A tryptophan on a beta strand, followed by a methionine and two consecutive prolines, is the landmark of this site on the target, an archaeal VOC domain-containing protein. The binder is a helical miniprotein of 92 residues. Nothing here was measured: all structures and effects on binding are computed predictions.

Target sequence: MTEEGYPEFDTFKIFIYHKSLEKAREFYRDILGLEETHESDHVKQYWMPPNVAVGVVLDGHGYLPASEDKPVMLCFHVPDDGDIEELYNYLRGRGVKMLDEGVREFSAGGWVFLCEDPEGYVLEFVKRP

Starting binder: SEAELEALAANSPRIQRLMDKHLPPYVRFIRRQSRGMSPEEKRALIRRILRRAFRQFVRRLRRRGYEIVRSEAGRRAVFRVFQRVFLAQNFD

Predicted complex (target, then binder):
């Protein structure tokens, strides 16, 4: 509990569902460089160490059914010293399905583009000004 | 010189305090995730996490205005200090 009386948390994970753990690994570990950890034969976790992860559950396992709509978006912020144009070109060059033709600029400042993981989950990459 | 920059980083109480706050979450991550690993696998994990933790530490120093990390020589000097402190942690 915080001094204000709210719960405290150590770790955040989001779990998404894929038909192929191998394709998920290729994307989250090999393309994005996240740190893979084994949870079980049917669940892998892809960390931004030390405390944030994308968990991937094999379709047909876990607590929730898979959905074709994929009604979540995973948003990654590019660090202040990062190059979002370089990131866009890197992902496109690795064969990632891009949903934008290039980096878009927010009217209030900042940059964004969208792509998909192998299962059709939308990822958003953002750099603030 | 780079040796002078390393001594500056090693003897800075402010940089030492920032390291002391920065490292514990990474140490806990390694301890948790290395269970059941071979010694070789554990060394590889520690090396990967060291590199990530250092990149984030440099970003922290930059945000706080530390000029030592603006040059390549300064970043190398800080890395040697950071690496020594990091590898001295207990990962068991």
């Amino acid at each position: 509990m915080t001094e204000e009386g709210y719960p405290e948390f150590d770790t955040f994970k989001i779990f998404i569902y894929h038909k192929s753990l191998e394709k998920a690994r290729e994307f989250y570990r090999d393309i994005l460089g996240l740190e893979e950890t084994h949870e079980s034969d049917h669940v892998k976790q892809y960390w931004m160490p030390p405390n944030v992860a994308v968990g991937v559950v094999l379709d047909g396992h876990g607590y929730l059914p898979a959905s074709e709509d994929k009604p979540v978006m995973l948003c990654f912020h590019v660090p202040d010293d990062g190059d979002i144009e370089e990131l866009y070109n890197y992902l496109r060059g690795r064969g990632v399905k891009m949903l934008d033709e290039g980096v878009r600029e927010f009217s209030a400042g900042g940059w964004v583009f969208l792509c998909e993981d192998p299962e059709g989950y939308v990822l958003e990459f953002v750099k603030r000004p | 010189s780079e040796a002078e920059l390393e001594a500056l980083a090693a003897n800075s109480p402010r940089i030492q305090r920032l390291m002391d706050k920065h490292l514990p979450p990474y140490v806990r991550f390694i301890r948790r995730q290395s269970r059941g690993m071979s010694p070789e696998e554990k060394r590889a994990l520690i090396r990967r996490i060291l590199r990530r933790a250092f990149r984030q530490f440099v970003r922290r120093l930059r945000r706080r205005g530390y000029e030592i990390v603006r040059s390549e020589a300064g970043r190398r000097a800080v890395f040697r200090v950071f690496q020594r402190v990091f590898l001295a942690q207990n990962f068991d």

The binder's second helix lies against the target's Glu35, Thr37, Trp47, Pro49 and Pro50. Its third helix runs from the target's Glu35, past Met48 and Pro49, to a loop carrying Pro79 and Asp81. Each mutant is made from, and compared with, the template, meaning the best design up to that point. Mutations are always in the binder.

The first mutation is Leu45 to Ala, in the third helix, where the leucine rests against the target's Glu35. It appears inconsequential for predicted binding, and the template is unchanged. Alanine makes no lasting contact, while the binder's Arg52 picks up a hydrogen bond to the backbone of the target's Gly33. The leucine contact seems dispensable in this setting.

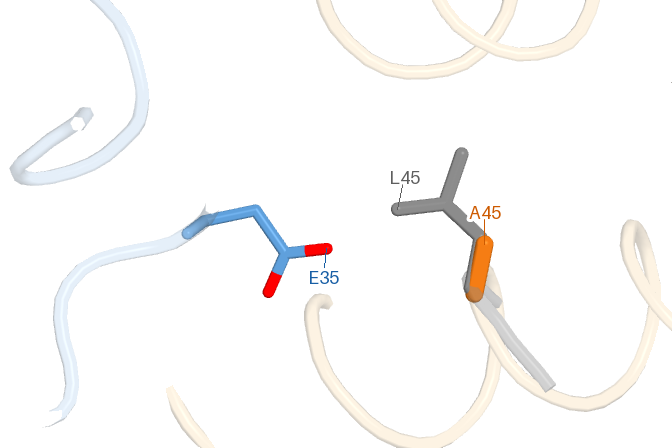
Leu45 to Ala beside the target's Glu35, with the old side chain in gray, the new one in orange and target residues in blue. Only one of the repeated predictions is pictured each time, with dashes for its possible hydrogen bonds; the discussion ignores those that don't recur across predictions.

Arg52 to Trp changes a third-helix residue that lies on the target's Met48 and Pro49 and hydrogen-bonds to the Pro49 backbone. With this mutation, the binder is expected to bind much more tightly, and the mutant becomes the template. Tryptophan gives up the hydrogen bond but covers the target's Leu34 as well as Met48 and Pro49. A broad, rigid ring probably buries this nonpolar patch better than a flexible, charged chain does. The gain comes even though the binder's Phe29 and Leu45 ease away from the target's Glu35.

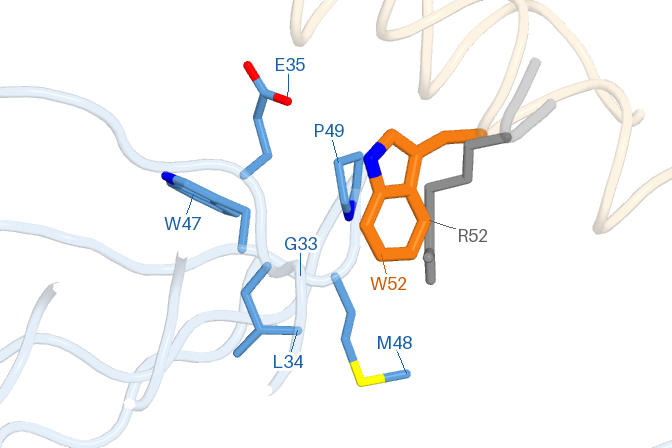
Arg52 to Trp, with the target's Leu34, Met48, Pro49 and their neighbors.

The next mutant combines Phe29 to Asp, Arg32 to Ala and Leu45 to Val. In the second helix, Phe29 sits on the target's Trp47 and Pro50, and Arg32 forms a salt bridge with its Asp10; Leu45 only grazes its Glu35. Introduced into this binder, the trio is a major setback for predicted binding and is dropped. The mutant cannot be placed reliably on the target. Putting a charge against nonpolar rings is a plausible cause, as is losing the salt bridge, but the effects cannot be separated.

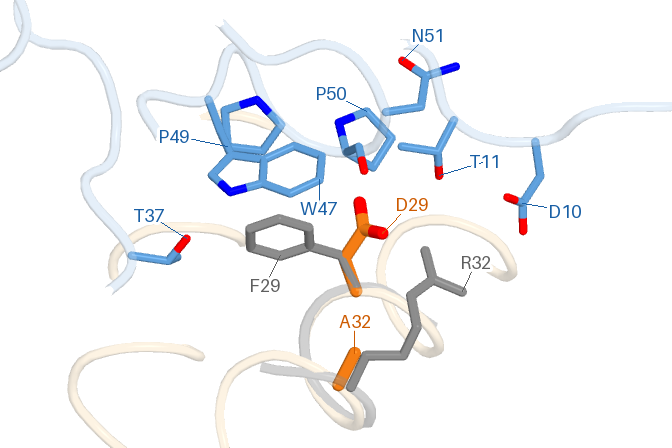
Phe29 to Asp and Arg32 to Ala, laid onto the template's pose near the target's Asp10, Trp47 and Pro50.

Pro25 to Phe enlarges a second-helix residue that touches the target's Pro50. Following this mutation, the binder is predicted to bind more weakly, so proline stays. Phenylalanine touches the same Pro50 and finds no further partner. The contacts do not explain the loss, though proline's constrained backbone may help shape this part of the helix.

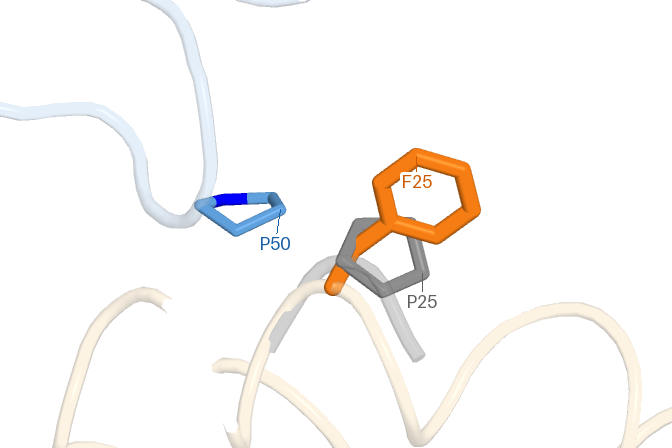
Pro25 to Phe next to the target's Pro50.

Phe29 to Tyr, Arg32 to Gln and Gln33 to Arg come together in the second helix. The original residues meet the target at Trp47 and Pro50, at Asp10, and at Thr37, respectively. Introduce all three and what you get is a steep decline in computed binding, so none is kept. Again no trustworthy pose emerges. Both this mutant and the earlier triple alter Phe29 and remove Arg32, which suggests a sensitive stretch of helix without identifying the residue responsible.

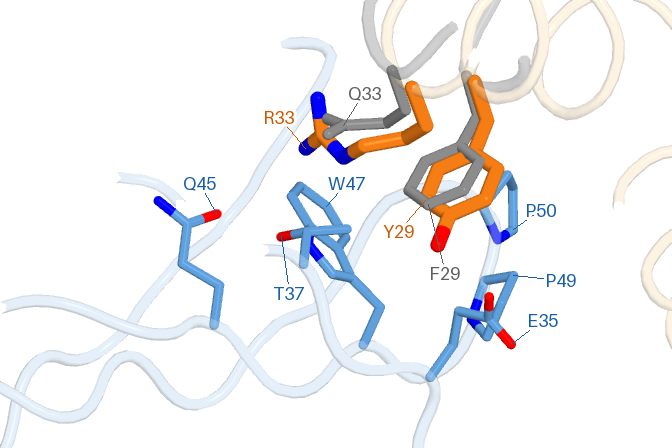
Phe29 to Tyr and Gln33 to Arg, with the target's Glu35, Thr37, Trp47 and Pro50.

Trp52 to Asn puts a small polar group in place of the ring covering the target's Leu34, Met48 and Pro49. As long as it is included, the binder is predicted to underperform the template, which keeps its tryptophan. Asparagine reaches only Pro49, and leaving the leucine and methionine uncovered is the likely cost.

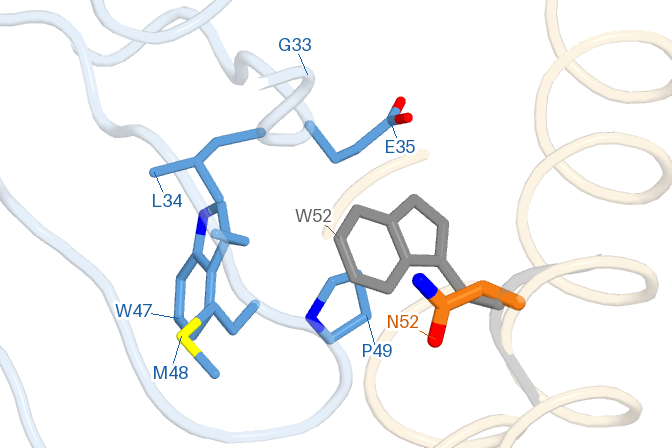
Trp52 to Asn, facing the target's Leu34, Met48 and Pro49.

Leu45 to Met revisits the residue that now just brushes the target's Glu35. The mutation appears beneficial to predicted binding and enters the template. Methionine makes only light contact with the target's Glu35 and Thr37, but the binder's Gln33 now also leans on the target's Trp47. The longer, more flexible chain may help this edge of the interface settle, although such faint contacts explain little on their own.

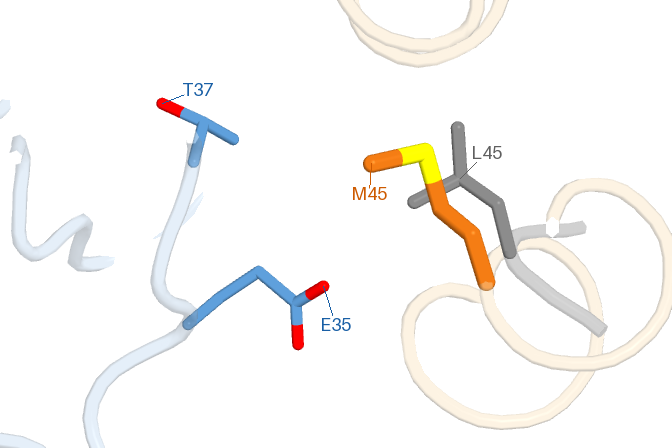
Leu45 to Met near the target's Glu35 and Thr37.

Pro25 to Tyr offers the target's Pro50 a hydroxyl-bearing ring in place of the proline that rests against it. With this mutation, the binder is expected to bind less tightly, and it is set aside. Like phenylalanine, tyrosine keeps the Pro50 contact and adds no other. Aromatic rings often stack well on proline, but here they seem a poor trade for the binder's own compact, rigid residue.

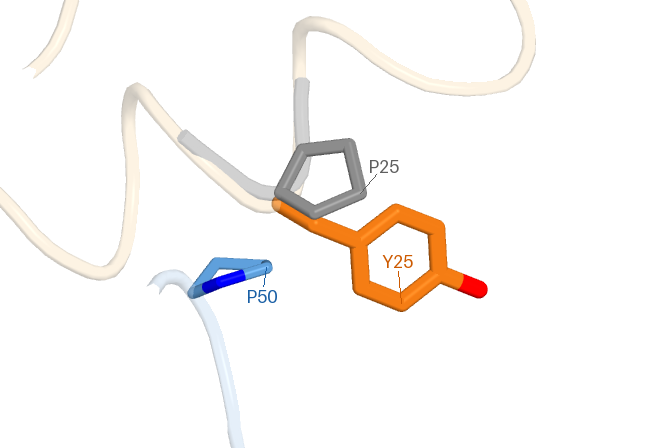
Pro25 to Tyr next to the target's Pro50.

Ala7 to Glu falls in the first helix, at a position with no lasting contact with the target. Introduced into this binder, it is a neutral change for predicted binding and is not carried forward. The glutamate makes no contact either, and is presumably too remote to matter.

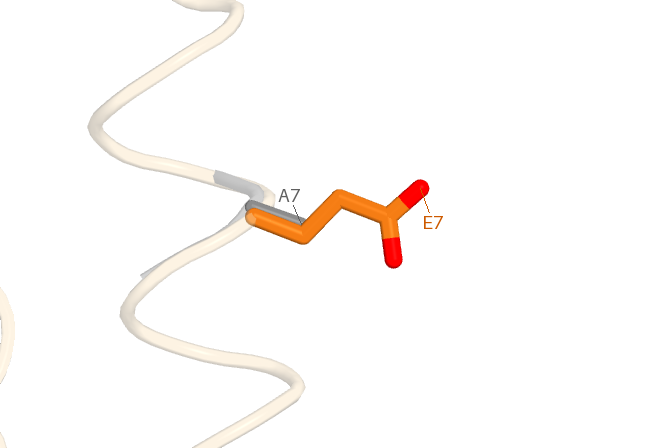
Ala7 to Glu, with no target residue close enough to be drawn.

Gln33 to Glu is joined by two third-helix mutations, Ala44 to Gly and Gln56 to Arg. Gln33 hydrogen-bonds to the target's Thr37 and lies against both it and Trp47, whereas Ala44 and Gln56 have no regular partner. Following these mutations, the binder is predicted to bind more strongly, and all three enter the template. Glu33 preserves the glutamine's contacts, Gly44 stays clear of the target, and Arg56 donates a hydrogen bond to the backbone of the target's Pro49. That bond, to the residue Arg52 once engaged, is an appealing explanation, but no mutation can be credited individually.

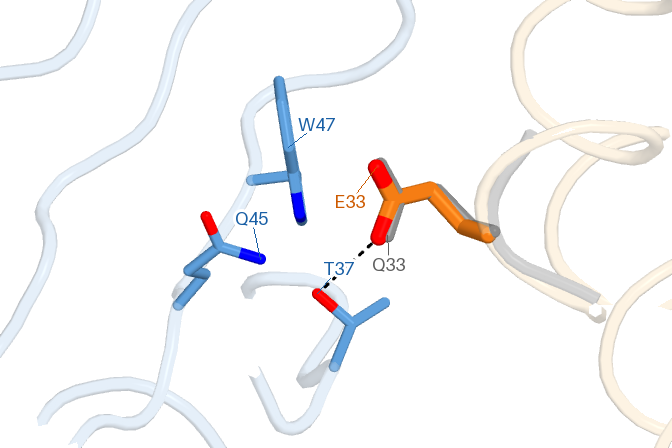
Gln33 to Glu among the target's Thr37, Gln45 and Trp47.

Glu33 to Val shortens the side chain that hydrogen-bonds to the target's Thr37 and rests on its Trp47. Introduce it and what you get is a decline in computed binding, so glutamate remains. Valine still touches Thr37 but loses both the hydrogen bond and Trp47, and the binder's Phe29 shifts its contact from the target's Glu35 to Pro49. The position seems to need both reach and a polar tip.

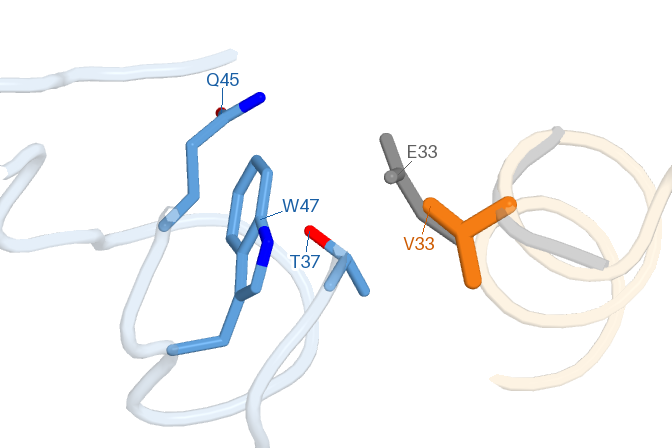
Glu33 to Val among the target's Thr37, Gln45 and Trp47.

Another mutant carries Glu33 to Met, Arg56 to His and Ala88 to Gly. Glu33 and Arg56 hydrogen-bond to the target's Thr37 and Pro49 backbone, respectively, while Ala88, in the fourth helix, is out of contact. As long as this set is included, the binder is expected to trail the template, and it is discarded. Methionine reaches the target's Thr37 and Trp47 without a hydrogen bond, His56 merely skims Pro49, and Gly88 touches nothing. The binder's Phe29 also leaves the target's Glu35. The missing hydrogen bonds may account for the loss, though each mutation's share is unknown.

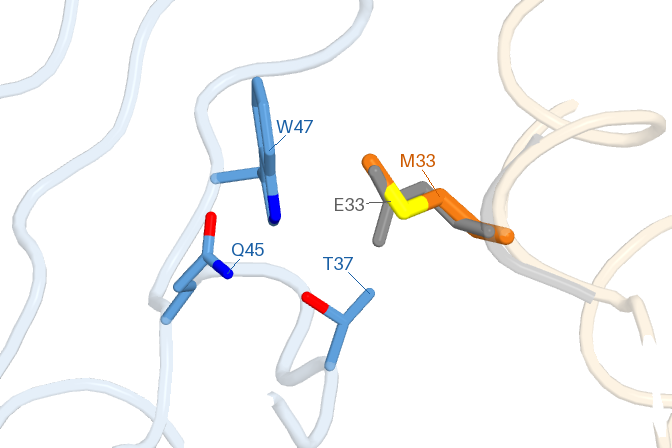
Glu33 to Met among the target's Thr37, Gln45 and Trp47.

Pro25 to Ala, Arg56 to His and Arg59 to Phe span the second and third helices. Pro25 touches the target's Pro50, Arg56 bonds to its Pro49 backbone, and Arg59 lies along its Pro79 while forming a salt bridge with Asp81. The combination appears severely detrimental to predicted binding and is not kept. Ala25 retains Pro50, but His56 scarcely reaches Pro49, and Phe59 meets the target's Asp80 in place of Pro79 and Asp81. The binder's Glu33 also loses the target's Trp47. Giving up polar anchors at both 56 and 59 may compound the damage, and the proline replacement could contribute too.

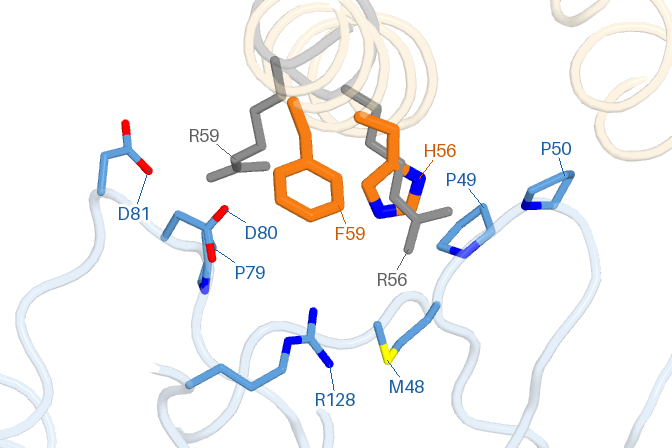
Arg59 to Phe and Arg56 to His, with the target's Pro49, Pro79, Asp80 and Asp81.

Tyr26 to Phe, Arg48 to Lys and Arg59 to Lys each preserve the general character of the side chain. Tyr26, in the second helix, covers the target's Pro49 and Pro50. Arg48, in the third, lies against the target's Glu35 and pairs with its charge, while Arg59 engages its Pro79 and Asp81. With these mutations, the binder is expected to bind far less tightly, and the template stands. Phe26 keeps both prolines, Lys48 touches Glu35 without a salt bridge, and Lys59 keeps its bridge but loses Pro79. The binder's Phe29 loses Glu35 as well. Arginine's flat, branched tip may supply packing and hydrogen-bond geometry that lysine lacks, though a role for the tyrosine hydroxyl cannot be excluded.

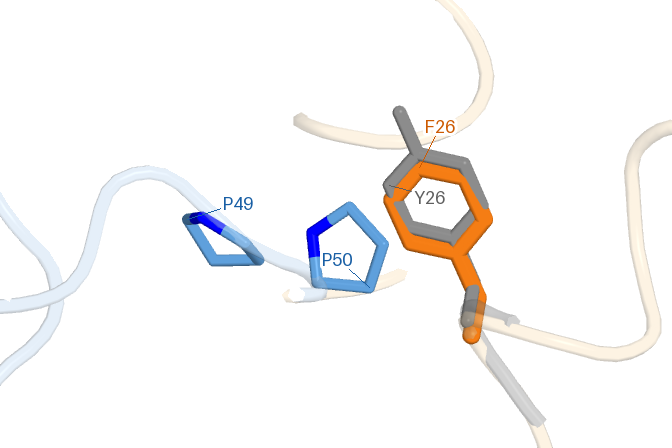
Tyr26 to Phe against the target's Pro49 and Pro50.

Trp52 to Ala trims the side chain over the target's Leu34, Met48 and Pro49 to a methyl group. Introduced into this binder, it is a setback for predicted binding and is rejected. Alanine has no stable contact, and the binder's Arg48 no longer lies snugly against the target's Glu35. Together with the arginine and asparagine results, this suggests that the patch rewards broad nonpolar coverage.

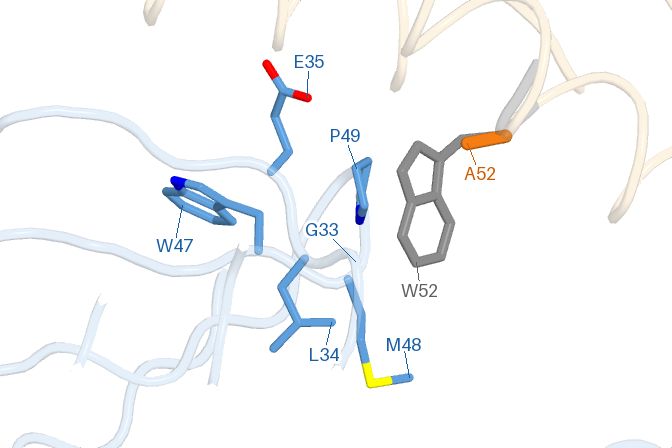
Trp52 to Ala, facing the target's Leu34, Met48 and Pro49.

Arg59 to Ile places a branched hydrocarbon where arginine meets the target's Pro79 and Asp81. Following this mutation, the binder is predicted to bind more weakly, so arginine stays. Isoleucine keeps Pro79 but cannot form the salt bridge, and the binder's Arg56 loses its hydrogen bond to the target's Pro49. Packing alone seems insufficient at this acidic loop.

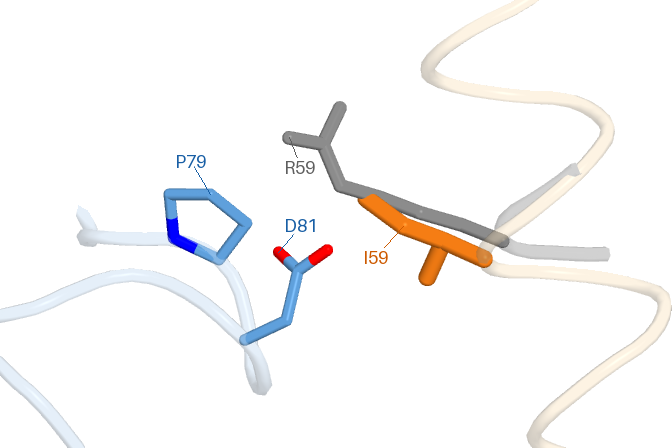
Arg59 to Ile beside the target's Pro79 and Asp81.

Arg48 to Ala removes the side chain that both packs against and forms a salt bridge with the target's Glu35. Introduce it and what you get is a decline in computed binding, leaving the template as it is. Alanine hardly reaches the glutamate. The binder's Phe29 and Ile49 lose it too, and Glu33 loses its hydrogen bond to the target's Thr37. Arg48 therefore seems to hold several neighbors in position.

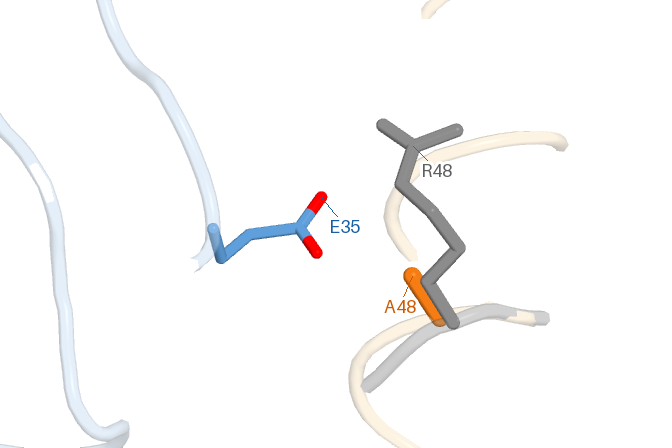
Arg48 to Ala opposite the target's Glu35.

Arg59 to Phe, now on its own, replaces the partner of the target's Pro79 and Asp81 with an aromatic ring. As long as it is included, the binder is predicted to fall short of the template, and it is not adopted. The ring rests on the target's Asp80 instead, and the binder's Glu33 loses the target's Trp47. As with isoleucine, the missing salt bridge is a likely cause. The loss is smaller than when Pro25 to Ala and Arg56 to His accompany it, so one or both probably add a penalty.

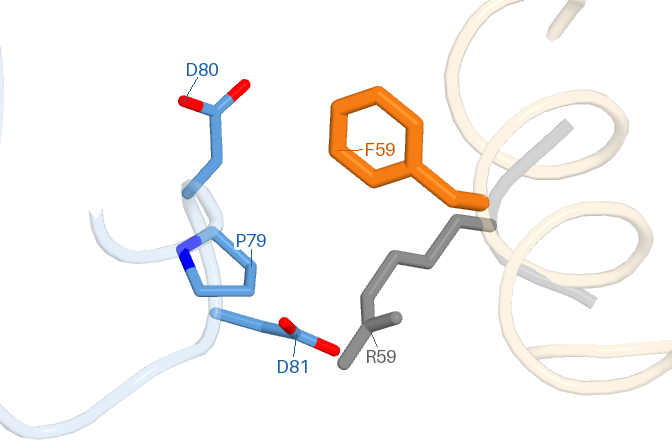
Arg59 to Phe, with the target's Pro79, Asp80 and Asp81.

The best design overall carries Gln33 to Glu, Ala44 to Gly, Leu45 to Met, Arg52 to Trp and Gln56 to Arg. It is predicted to bind far better than the starting binder, with a confidently modelled interface.

Final binder: SEAELEALAANSPRIQRLMDKHLPPYVRFIRRESRGMSPEEKRGMIRRILRWAFRRFVRRLRRRGYEIVRSEAGRRAVFRVFQRVFLAQNFD

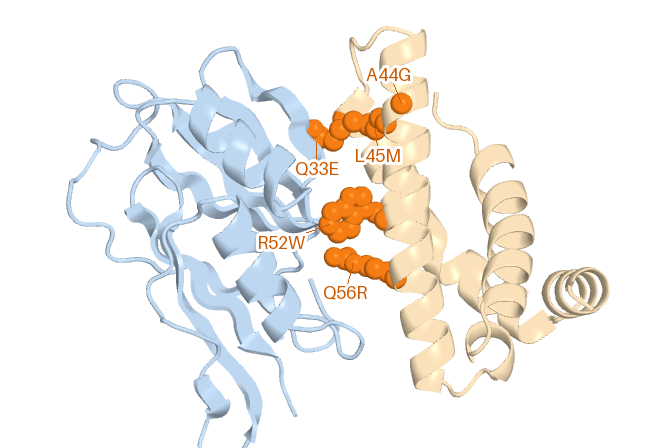
The whole final complex, with the target in pale blue, the binder in pale orange and the side chains that differ from the start as orange spheres.

The predictions favor a nonpolar center flanked by polar anchors. The clearest preference is for a large aromatic, tryptophan at binder position 52, over the target's Leu34, Met48 and Pro49. Beside it, the binder's Pro25, Tyr26, Phe29 and Ile49 cover the target's Glu35, Trp47 and paired prolines. Arginine is favored at binder position 48, facing the target's Glu35, and at 59, facing its Pro79 and Asp81, where the binder's Arg62 adds another salt bridge. Position 33 suits a long polar side chain, glutamate or glutamine, that can hydrogen-bond to the target's Thr37 while lying on Trp47. Methionine is preferred to leucine at 45, and Arg56 is worth keeping for its bond to the target's Pro49 backbone, although its support comes only from combined mutations.

The predictions argue against small side chains at binder position 52, aromatics at 25, valine at 33, alanine at 48 and nonpolar replacements at 59. They also advise caution in changing Phe29 and Arg32 together, or in assuming that lysine can stand in for the arginines that meet this target's acidic residues.